The surface this antibody Fv covered was built around a helix rich in lysine, arginine and aromatic side chains, with loops and neighboring helices at its edges. It belonged to our target, a MerR family transcriptional regulator from Lactobacillaceae. Every structure and binding outcome here came from computation, not experiment.

Here is the target: MNIQQVAAELLISPDTIRRWERLGMIPPIKRDNNGIRNLTKRDLQWLKFAKLLHAMNISSDFQIEYVKLVMLGKYATLARQTFVEEKLAQLQADYQCLVKQIKQIEQLVENEELD

And here is the starting binder: VH: EVQLVESGGGLVQPGGSLRLSCAASGFTFSSFDYNWVRQAPGKGLEWVGEIDSFGLGYTTHYAESVKGRFTISRDDSKNSLYLQMNSLKTEDTAVYYCARDSYGISLSDDYLEEPAPWGQGTTVTVSS VL: DIVMTQTPLSLSVTPGQPASISCKSSQSLLDSQGKNYLNWVLQKPGQSPQRLIYEASNRASGVPDRFSGSGSGTDFTLKISRVEAEDVGVYYCMQSYTWSTFGQGTKLEIK

Co-folded model of the target and the binder:
């Protein structure tokens, strides 16, 4: 697949794909004999993952490091698992903090209504 | 046990519609991508389409021969995959298989050694 | 689409003898990481397809070691060192570099 086909499929610009490759948010894309990017289905999967993380406000630094750990293969399995577990724990803590903040705001609304 | 079971096949007239189901058991359904593959009588295997997991945005992709007529969907709460087939043609006559993709949600190579299960197939016949 | 071409389309083999199936793709299946997105699938008579080989050369879980895959880029080979009666069926190569496409199939029979 060429970059224009993938960009159209994913509803992102070709420049976004090039930037994400340059930043290390996906593994390097194979070039053909003419130097043109020949994207795999796996490259598409990485780009879809990047889109989802971006929509969730998860930093590109997380994905850049995750790509590095995946590219190291079996030598980095424990490090990769630990890295993902730490991110999950962070998100769970942020969620609990947000739940408490919402409850505090609900209490403020109730107090204003009583006044 | 890891299992996929197709259902919903039958006889339908050209221009008709049919919905196939694929029920999964014995593994974490939500973690994987899924394919539909078909085999016309006496012919080889033909890829029909794919649906991705939540982690890849539930996106779908289709072979050109079925694009615009077939729709793949999934319901992770029911461990089920579906193929809605509209505007059926005689060329769509085949055994339809669902298959789990070898690459899981993790985007790592850890799942490549796992068996990639295929269902037993369900037969669709499009005939006047 | 990536076209997959198998040769031969039919094999008749004496039990205990080797068999070899060739698969050629219309473009390279080798990525920047050195992986070949080529799979071998067997469909035994009356059964669903089952994966034999992934990434050109790796046996799937439970596949006997008499099956081996080799090749890179555009040219791939499946070998069976000693054919057994249970090996009859149709063998497909399949690319997963893009949206999957299959070879025509190679029917293996016992003489």
């Amino acid at each position: 697949m060429n970059i224009q086909q993938v960009a159209a499929e994913l509803l992102i610009s070709p420049d976004t794909i090039r930037r994400w490759e340059r930043l290390g948010m996906i593994p390097p894309i194979k070039r053909d004999n003419n130097g043109i990017r020949n994207l795999t289905k796996r490259d598409l999967q990485w780009l879809k993952f990047a889109k989802l993380l971006h929509a969730m406000n998860i930093s590109s630094d997380f994905q850049i490091e995750y790509v590095k750990l995946v590219m190291l293969g079996k030598y980095a399995t424990l490090a990769r698992q630990t890295f993902v577990e730490e991110k999950l724990a962070q998100l769970q803590a942020d969620y609990q903090c947000l739940v408490k903040q919402i409850k505090q705001i609900e209490q403020l609304v109730e107090n204003e209504e009583l006044d | 046990e890891v299992q996929l079971v197709e259902s919903g096949g039958g006889l339908v007239q050209p221009g008709g519609s049919l919905r196939l189901s694929c029920a999964a058991s014995g593994f974490t359904f939500s973690s994987f991508d899924y394919n539909w593959v078909r085999q016309a009588p006496g012919k080889g295997l033909e890829w029909v389409g794919e649906i991705d997991s939540f982690g890849l945005g539930y996106t779908t992709h289709y072979a050109e021969s079925v694009k615009g007529r077939f729709t793949i969907s999934r319901d992770d709460s029911k461990n089920s995959l579906y193929l809605q087939m509209n505007s059926l043609k005689t060329e769509d006559t085949a055994v339809y298989y669902c298959a789990r993709d070898s690459y899981g949600i993790s985007l790592s190579d850890d799942y490549l050694e796992e068996p990639a299960p295929w269902g037993q197939g369900t037969t669709v016949t499009v005939s006047s | 689409d990536i076209v997959m071409t198998q040769t031969p389309l039919s094999l008749s083999v004496t039990p205990g003898q080797p068999a070899s199936i060739s698969c050629k793709s219309s473009q390279s299946l080798l990525d920047s990481q050195g992986k070949n997105y080529l799979n071998w699938v067997l469909q035994k008579p009356g059964q669903s397809p089952q994966r034999l080989i992934y990434e050109a050369s790796n046996r799937a879980s439970g596949v006997p070691d008499r099956f081996s895959g080799s090749g890179s880029g555009t040219d791939f080979t499946l070998k069976i060192s000693r054919v057994e009666a249970e090996d009859v069926g149709v063998y497909y190569c399949m690319q997963s570099y893009t949206w999957s496409t299959f070879g025509q199939g190679t029917k293996l029979e016992i003489k």

Numbering runs sequentially along each chain, not by an antibody scheme. I'll call the best design at any moment the parent sequence.

The first mutant was heavy-chain L56D + light-chain W99L. The leucine had rested against target Q45, K48 and F49, the tryptophan against target K41 and L44. With these swaps in place, the binder was predicted to fall far short of the parent sequence. No reliable pose emerged, so I can only suspect lost hydrophobic packing at either site.

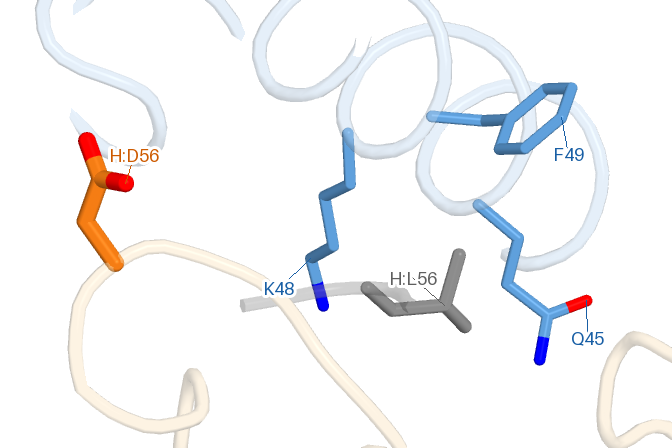
Heavy-chain L56D beside target Q45, K48 and F49, with the old side chain gray, the new one orange and target residues blue. Throughout, dashed lines are the polar contacts of just the one model drawn; some don't hold up in repeat predictions, and the text doesn't count them.

Next came heavy-chain L56P + S108P with light-chain W99F, revisiting those sites and including a serine that grazed target R42, V70 and R80. Computationally, this mutant bound far less favorably than the parent sequence. Its placement was uncertain; the prolines may have distorted two binding loops.

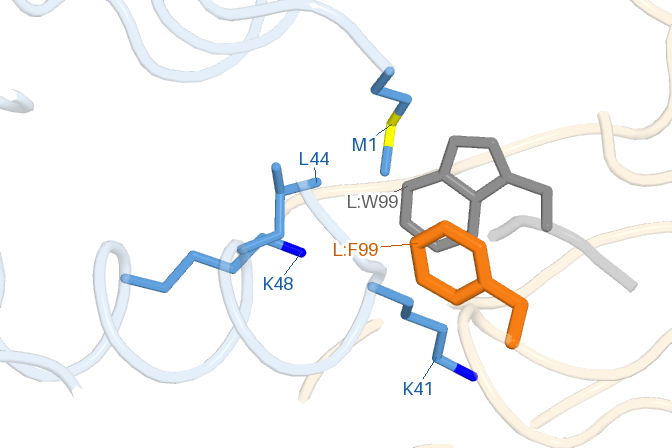
Light-chain W99F near target M1, K41, L44 and K48.

Heavy-chain Y103W + S108Y with light-chain Q33W enlarged that serine, a tyrosine lying against target R42 and a glutamine against target M71. Predicted binding was much worse than the parent sequence's. Crowding was a plausible cause, though there was no dependable pose to check.

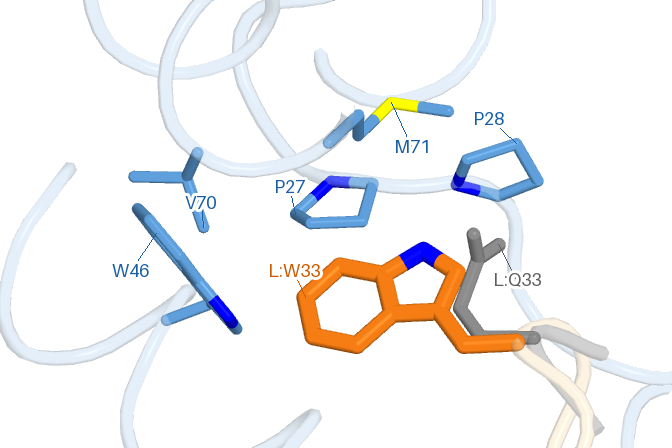
Light-chain Q33W near target P28, W46 and M71.

Then came heavy-chain L107A with light-chain Y37D + W99F. The leucine had touched target Q45 and W46, with a backbone hydrogen bond to R42; the tyrosine had met target R42, and the tryptophan K41 and L44. The predicted consequence for complex formation was a large loss. The binder found no convincing position, perhaps because three smaller side chains covered too little surface.

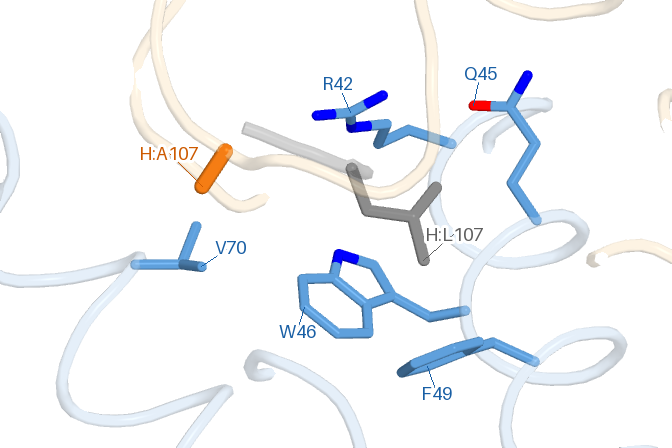
Heavy-chain L107A near target R42, Q45, W46 and F49.

In heavy-chain G55M + D110E, the glycine had scarcely reached target F49 and L52, while the aspartate formed a salt bridge with target R80. With both swaps in place, the binder was predicted to outbind the parent sequence, and it took over that role. Glutamate kept the bridge, and methionine now lay against both hydrophobic residues. That added packing seemed the likelier cause, although neither swap was tried alone.

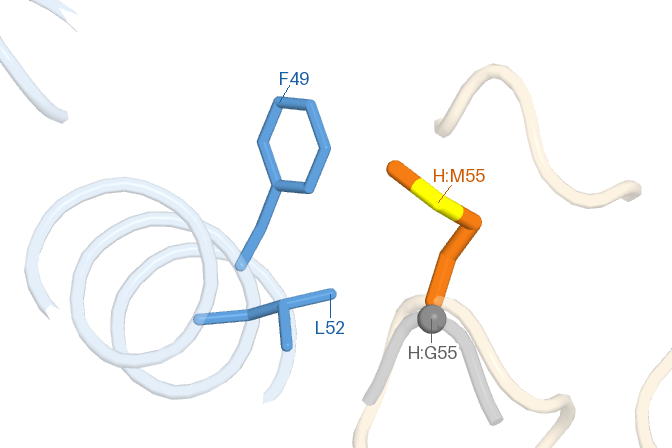
Heavy-chain G55M beside target F49 and L52.

Heavy-chain D101E + light-chain Q27F changed an aspartate paired with target K41 and a glutamine brushing target N38. Computationally, this mutant bound less well than the parent sequence. The salt bridge survived and phenylalanine met target N38, but light-chain Y97 lost its hydrogen bond to that residue's backbone, and heavy-chain S108 left target V70. The larger side chains may have shifted their neighbors.

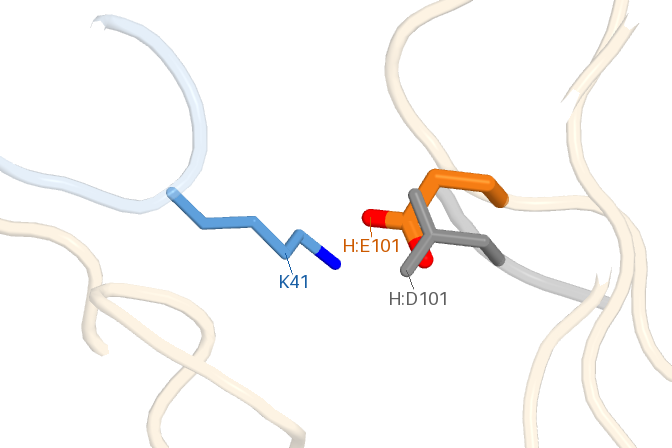
Heavy-chain D101E beside target K41.

Heavy-chain D52E + T59Y + E113Q altered a salt bridge and a hydrogen bond to target K48, plus a glancing contact with target K74. Predicted binding was on par with the parent sequence, which stayed. The new glutamate kept the bridge and hydrogen-bonded to target Q45; tyrosine reached target L10, K48 and K51; glutamine held nothing steadily. Light-chain Y97 again lost its hydrogen bond, possibly offsetting the additions.

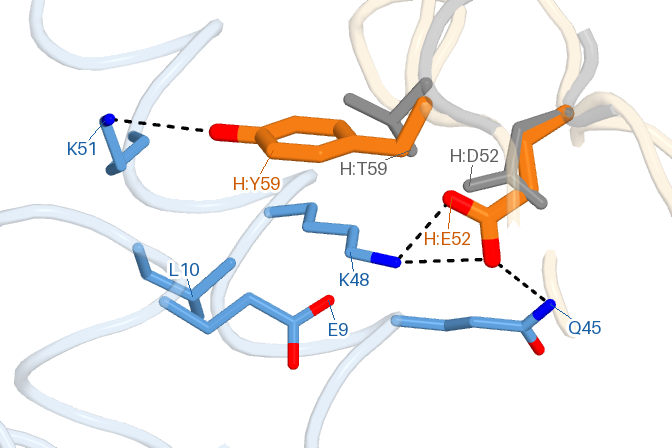
Heavy-chain D52E + T59Y near target L10, Q45, K48 and K51.

Heavy-chain E50K + light-chain S96D rearranged the charges around target K41, which the glutamate had bridged and the serine only skimmed. The modelled result for binding was a loss. Both new residues hardly touched the target, and heavy-chain S108 lost contacts with target V70 and R80. Putting a positive charge where the target's lysine had an acidic partner probably hurt.

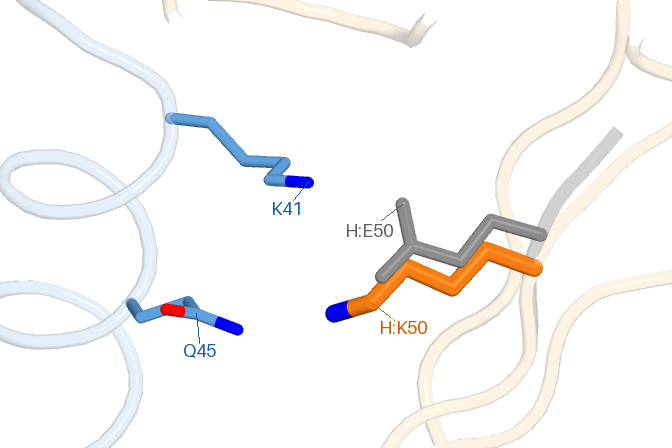
Heavy-chain E50K near target K41 and Q45.

Another mutant combined heavy-chain F54D with light-chain S32P + Y37P. The phenylalanine had grazed target L52, the serine had hydrogen-bonded to target P28's backbone and touched K30, and the tyrosine had leaned on target R42. With these swaps, the binder was expected to trail the parent sequence by a wide margin. No trustworthy pose emerged. Proline cannot donate a hydrogen bond, and two in one loop may have reshaped it.

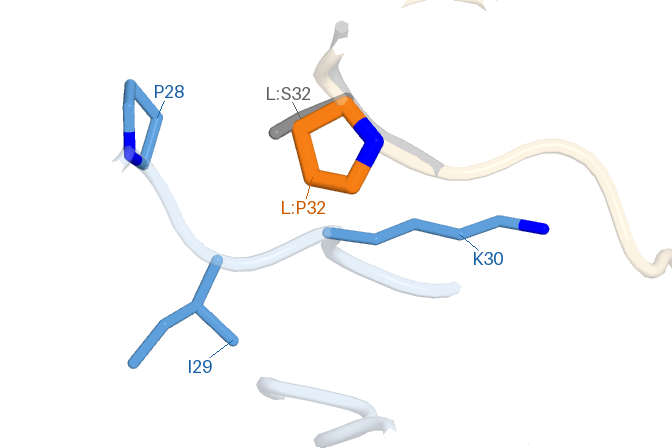
Light-chain S32P beside target P28, I29 and K30.

Heavy-chain E50Y with light-chain S96T + W99F returned to target K41, changing its glutamate partner, the nearby serine and the tryptophan covering it and target L44. Computationally, this mutant bound more favorably and became the parent sequence. Tyrosine lay along target K41 and hydrogen-bonded to it and Q45, phenylalanine kept the tryptophan's contacts, and threonine made no lasting contact. Heavy-chain contacts with target R42 also rearranged, so the credit was unclear. Still, phenylalanine looked acceptable here, suggesting that its companion swaps had driven the earlier losses.

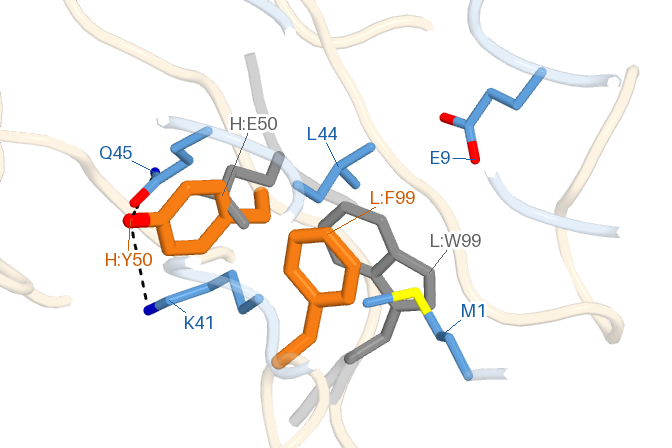
Heavy-chain E50Y + light-chain W99F near target K41, L44 and Q45.

Heavy-chain M55V + I105V + L107G changed a methionine on target F49, an isoleucine just reaching target Y66 and a leucine spanning target Q45, W46 and F49. Predicted binding was far worse than the parent sequence's. Heavy-chain V55 still met target F49, but heavy-chain V105 had no steady partner, and glycine offered only a backbone hydrogen bond to target R42. Lost leucine packing and a looser loop were plausible causes, and some polar contacts with target K41 and R42 also disappeared.

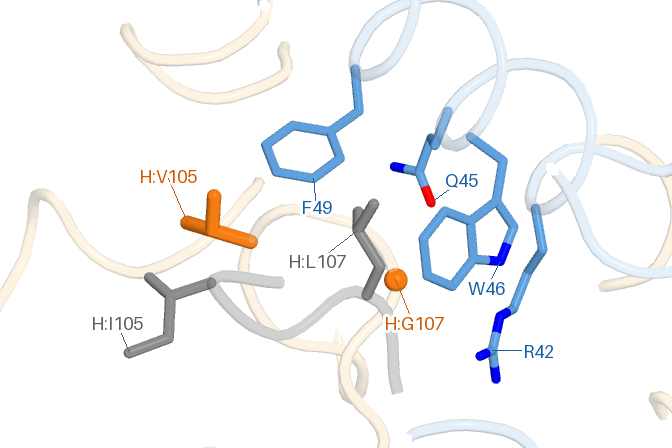
Heavy-chain I105V + L107G near target R42, Q45, W46 and F49.

Heavy-chain Y50E + S106F with light-chain Y37L replaced the tyrosine bonded to target K41 and Q45, a serine skimming target Y66, V70 and R80, and a tyrosine by then only grazing target T40. The predicted effect on complex formation was a gain, making this the parent sequence. Glutamate restored the bridge to target K41, phenylalanine settled against target F49 and Y66, and leucine against target T40 and R42. Burying more aromatic surface may have helped, though neighboring contacts shifted too and no swap was isolated.

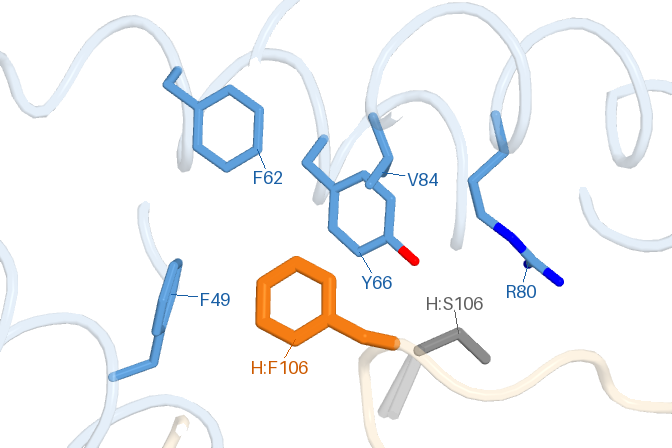
Heavy-chain S106F near target F49, F62, Y66, R80 and V84.

In light-chain L37Y + T98V + F99I, the leucine had touched target T40 and R42, the threonine target M1, and the phenylalanine target K41. With these swaps in place, the modelled binder greatly underperformed the parent sequence. Tyrosine and valine kept those contacts, but isoleucine held none, and light-chain packing on target P28 and N38 slipped despite new contacts elsewhere. A flat ring may suit the target lysine's long hydrocarbon stem better than a branched side chain.

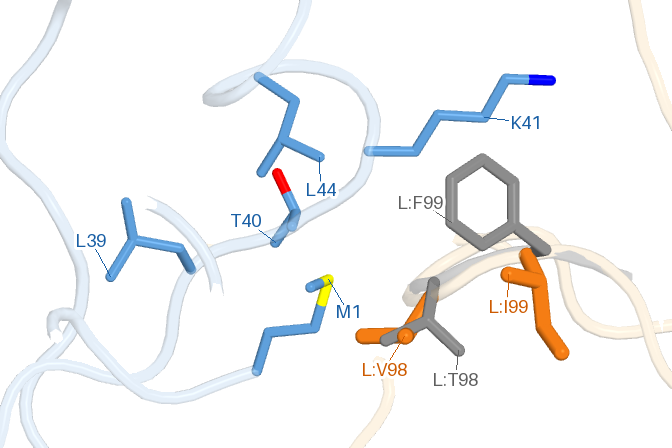
Light-chain T98V + F99I near target M1, K41 and L44.

Heavy-chain M55L + I105P changed the methionine on target F49 and an isoleucine that now covered target Q45, W46 and F49, with a backbone hydrogen bond to Y66. Computationally, this mutant bound comparably to the parent sequence, which was retained. Leucine made only faint contact, proline kept all the isoleucine's contacts, and heavy-chain Y103 gained a hydrogen bond to target W46. The loop's shape apparently accommodated proline here.

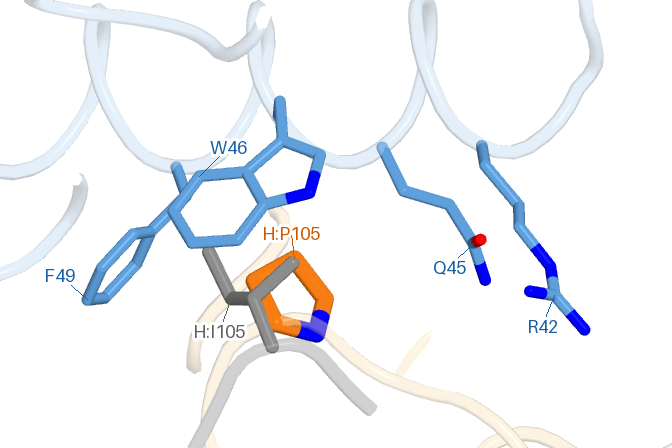
Heavy-chain I105P near target R42, Q45, W46 and F49.

The best design therefore carried heavy-chain G55M + S106F + D110E and light-chain Y37L + S96T + W99F. It was predicted to bind far better than the start, with a confidently modelled interface.

Here is its sequence: VH: EVQLVESGGGLVQPGGSLRLSCAASGFTFSSFDYNWVRQAPGKGLEWVGEIDSFMLGYTTHYAESVKGRFTISRDDSKNSLYLQMNSLKTEDTAVYYCARDSYGIFLSDEYLEEPAPWGQGTTVTVSS VL: DIVMTQTPLSLSVTPGQPASISCKSSQSLLDSQGKNLLNWVLQKPGQSPQRLIYEASNRASGVPDRFSGSGSGTDFTLKISRVEAEDVGVYYCMQTYTFSTFGQGTKLEIK

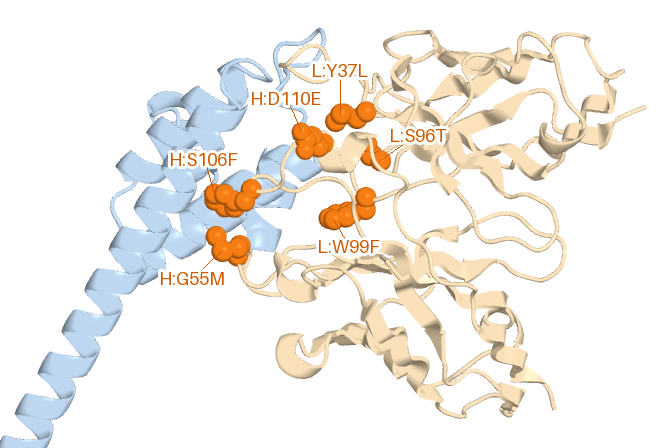
The final complex, with the target pale blue, the binder pale orange and side chains that differ from the start as orange spheres.

So what did this target want? The predictions favored acidic partners for its basic residues: heavy-chain E50 and D101 for target K41, heavy-chain D52 for target K48, and light-chain E55 for target R42. A hydrogen-bonding tyrosine also served at heavy-chain 50. They favored hydrophobic cover around target W46, F49 and Y66, supplied by heavy-chain M55, L56, I105 and F106. They also favored an aromatic ring at light-chain 99 against target K41, packing from light-chain 37, and hydrogen bonds from light-chain S32 and Y97 to the target's loop backbones.

Because swaps came in groups, the warnings are inferences. The predictions disfavored a positive charge facing target K41, trimming heavy-chain L107, aspartate or proline at heavy-chain 56 or light-chain 37, and a branched aliphatic residue at light-chain 99. Added bulk looked most promising where it reached the hydrophobic patch around target F49.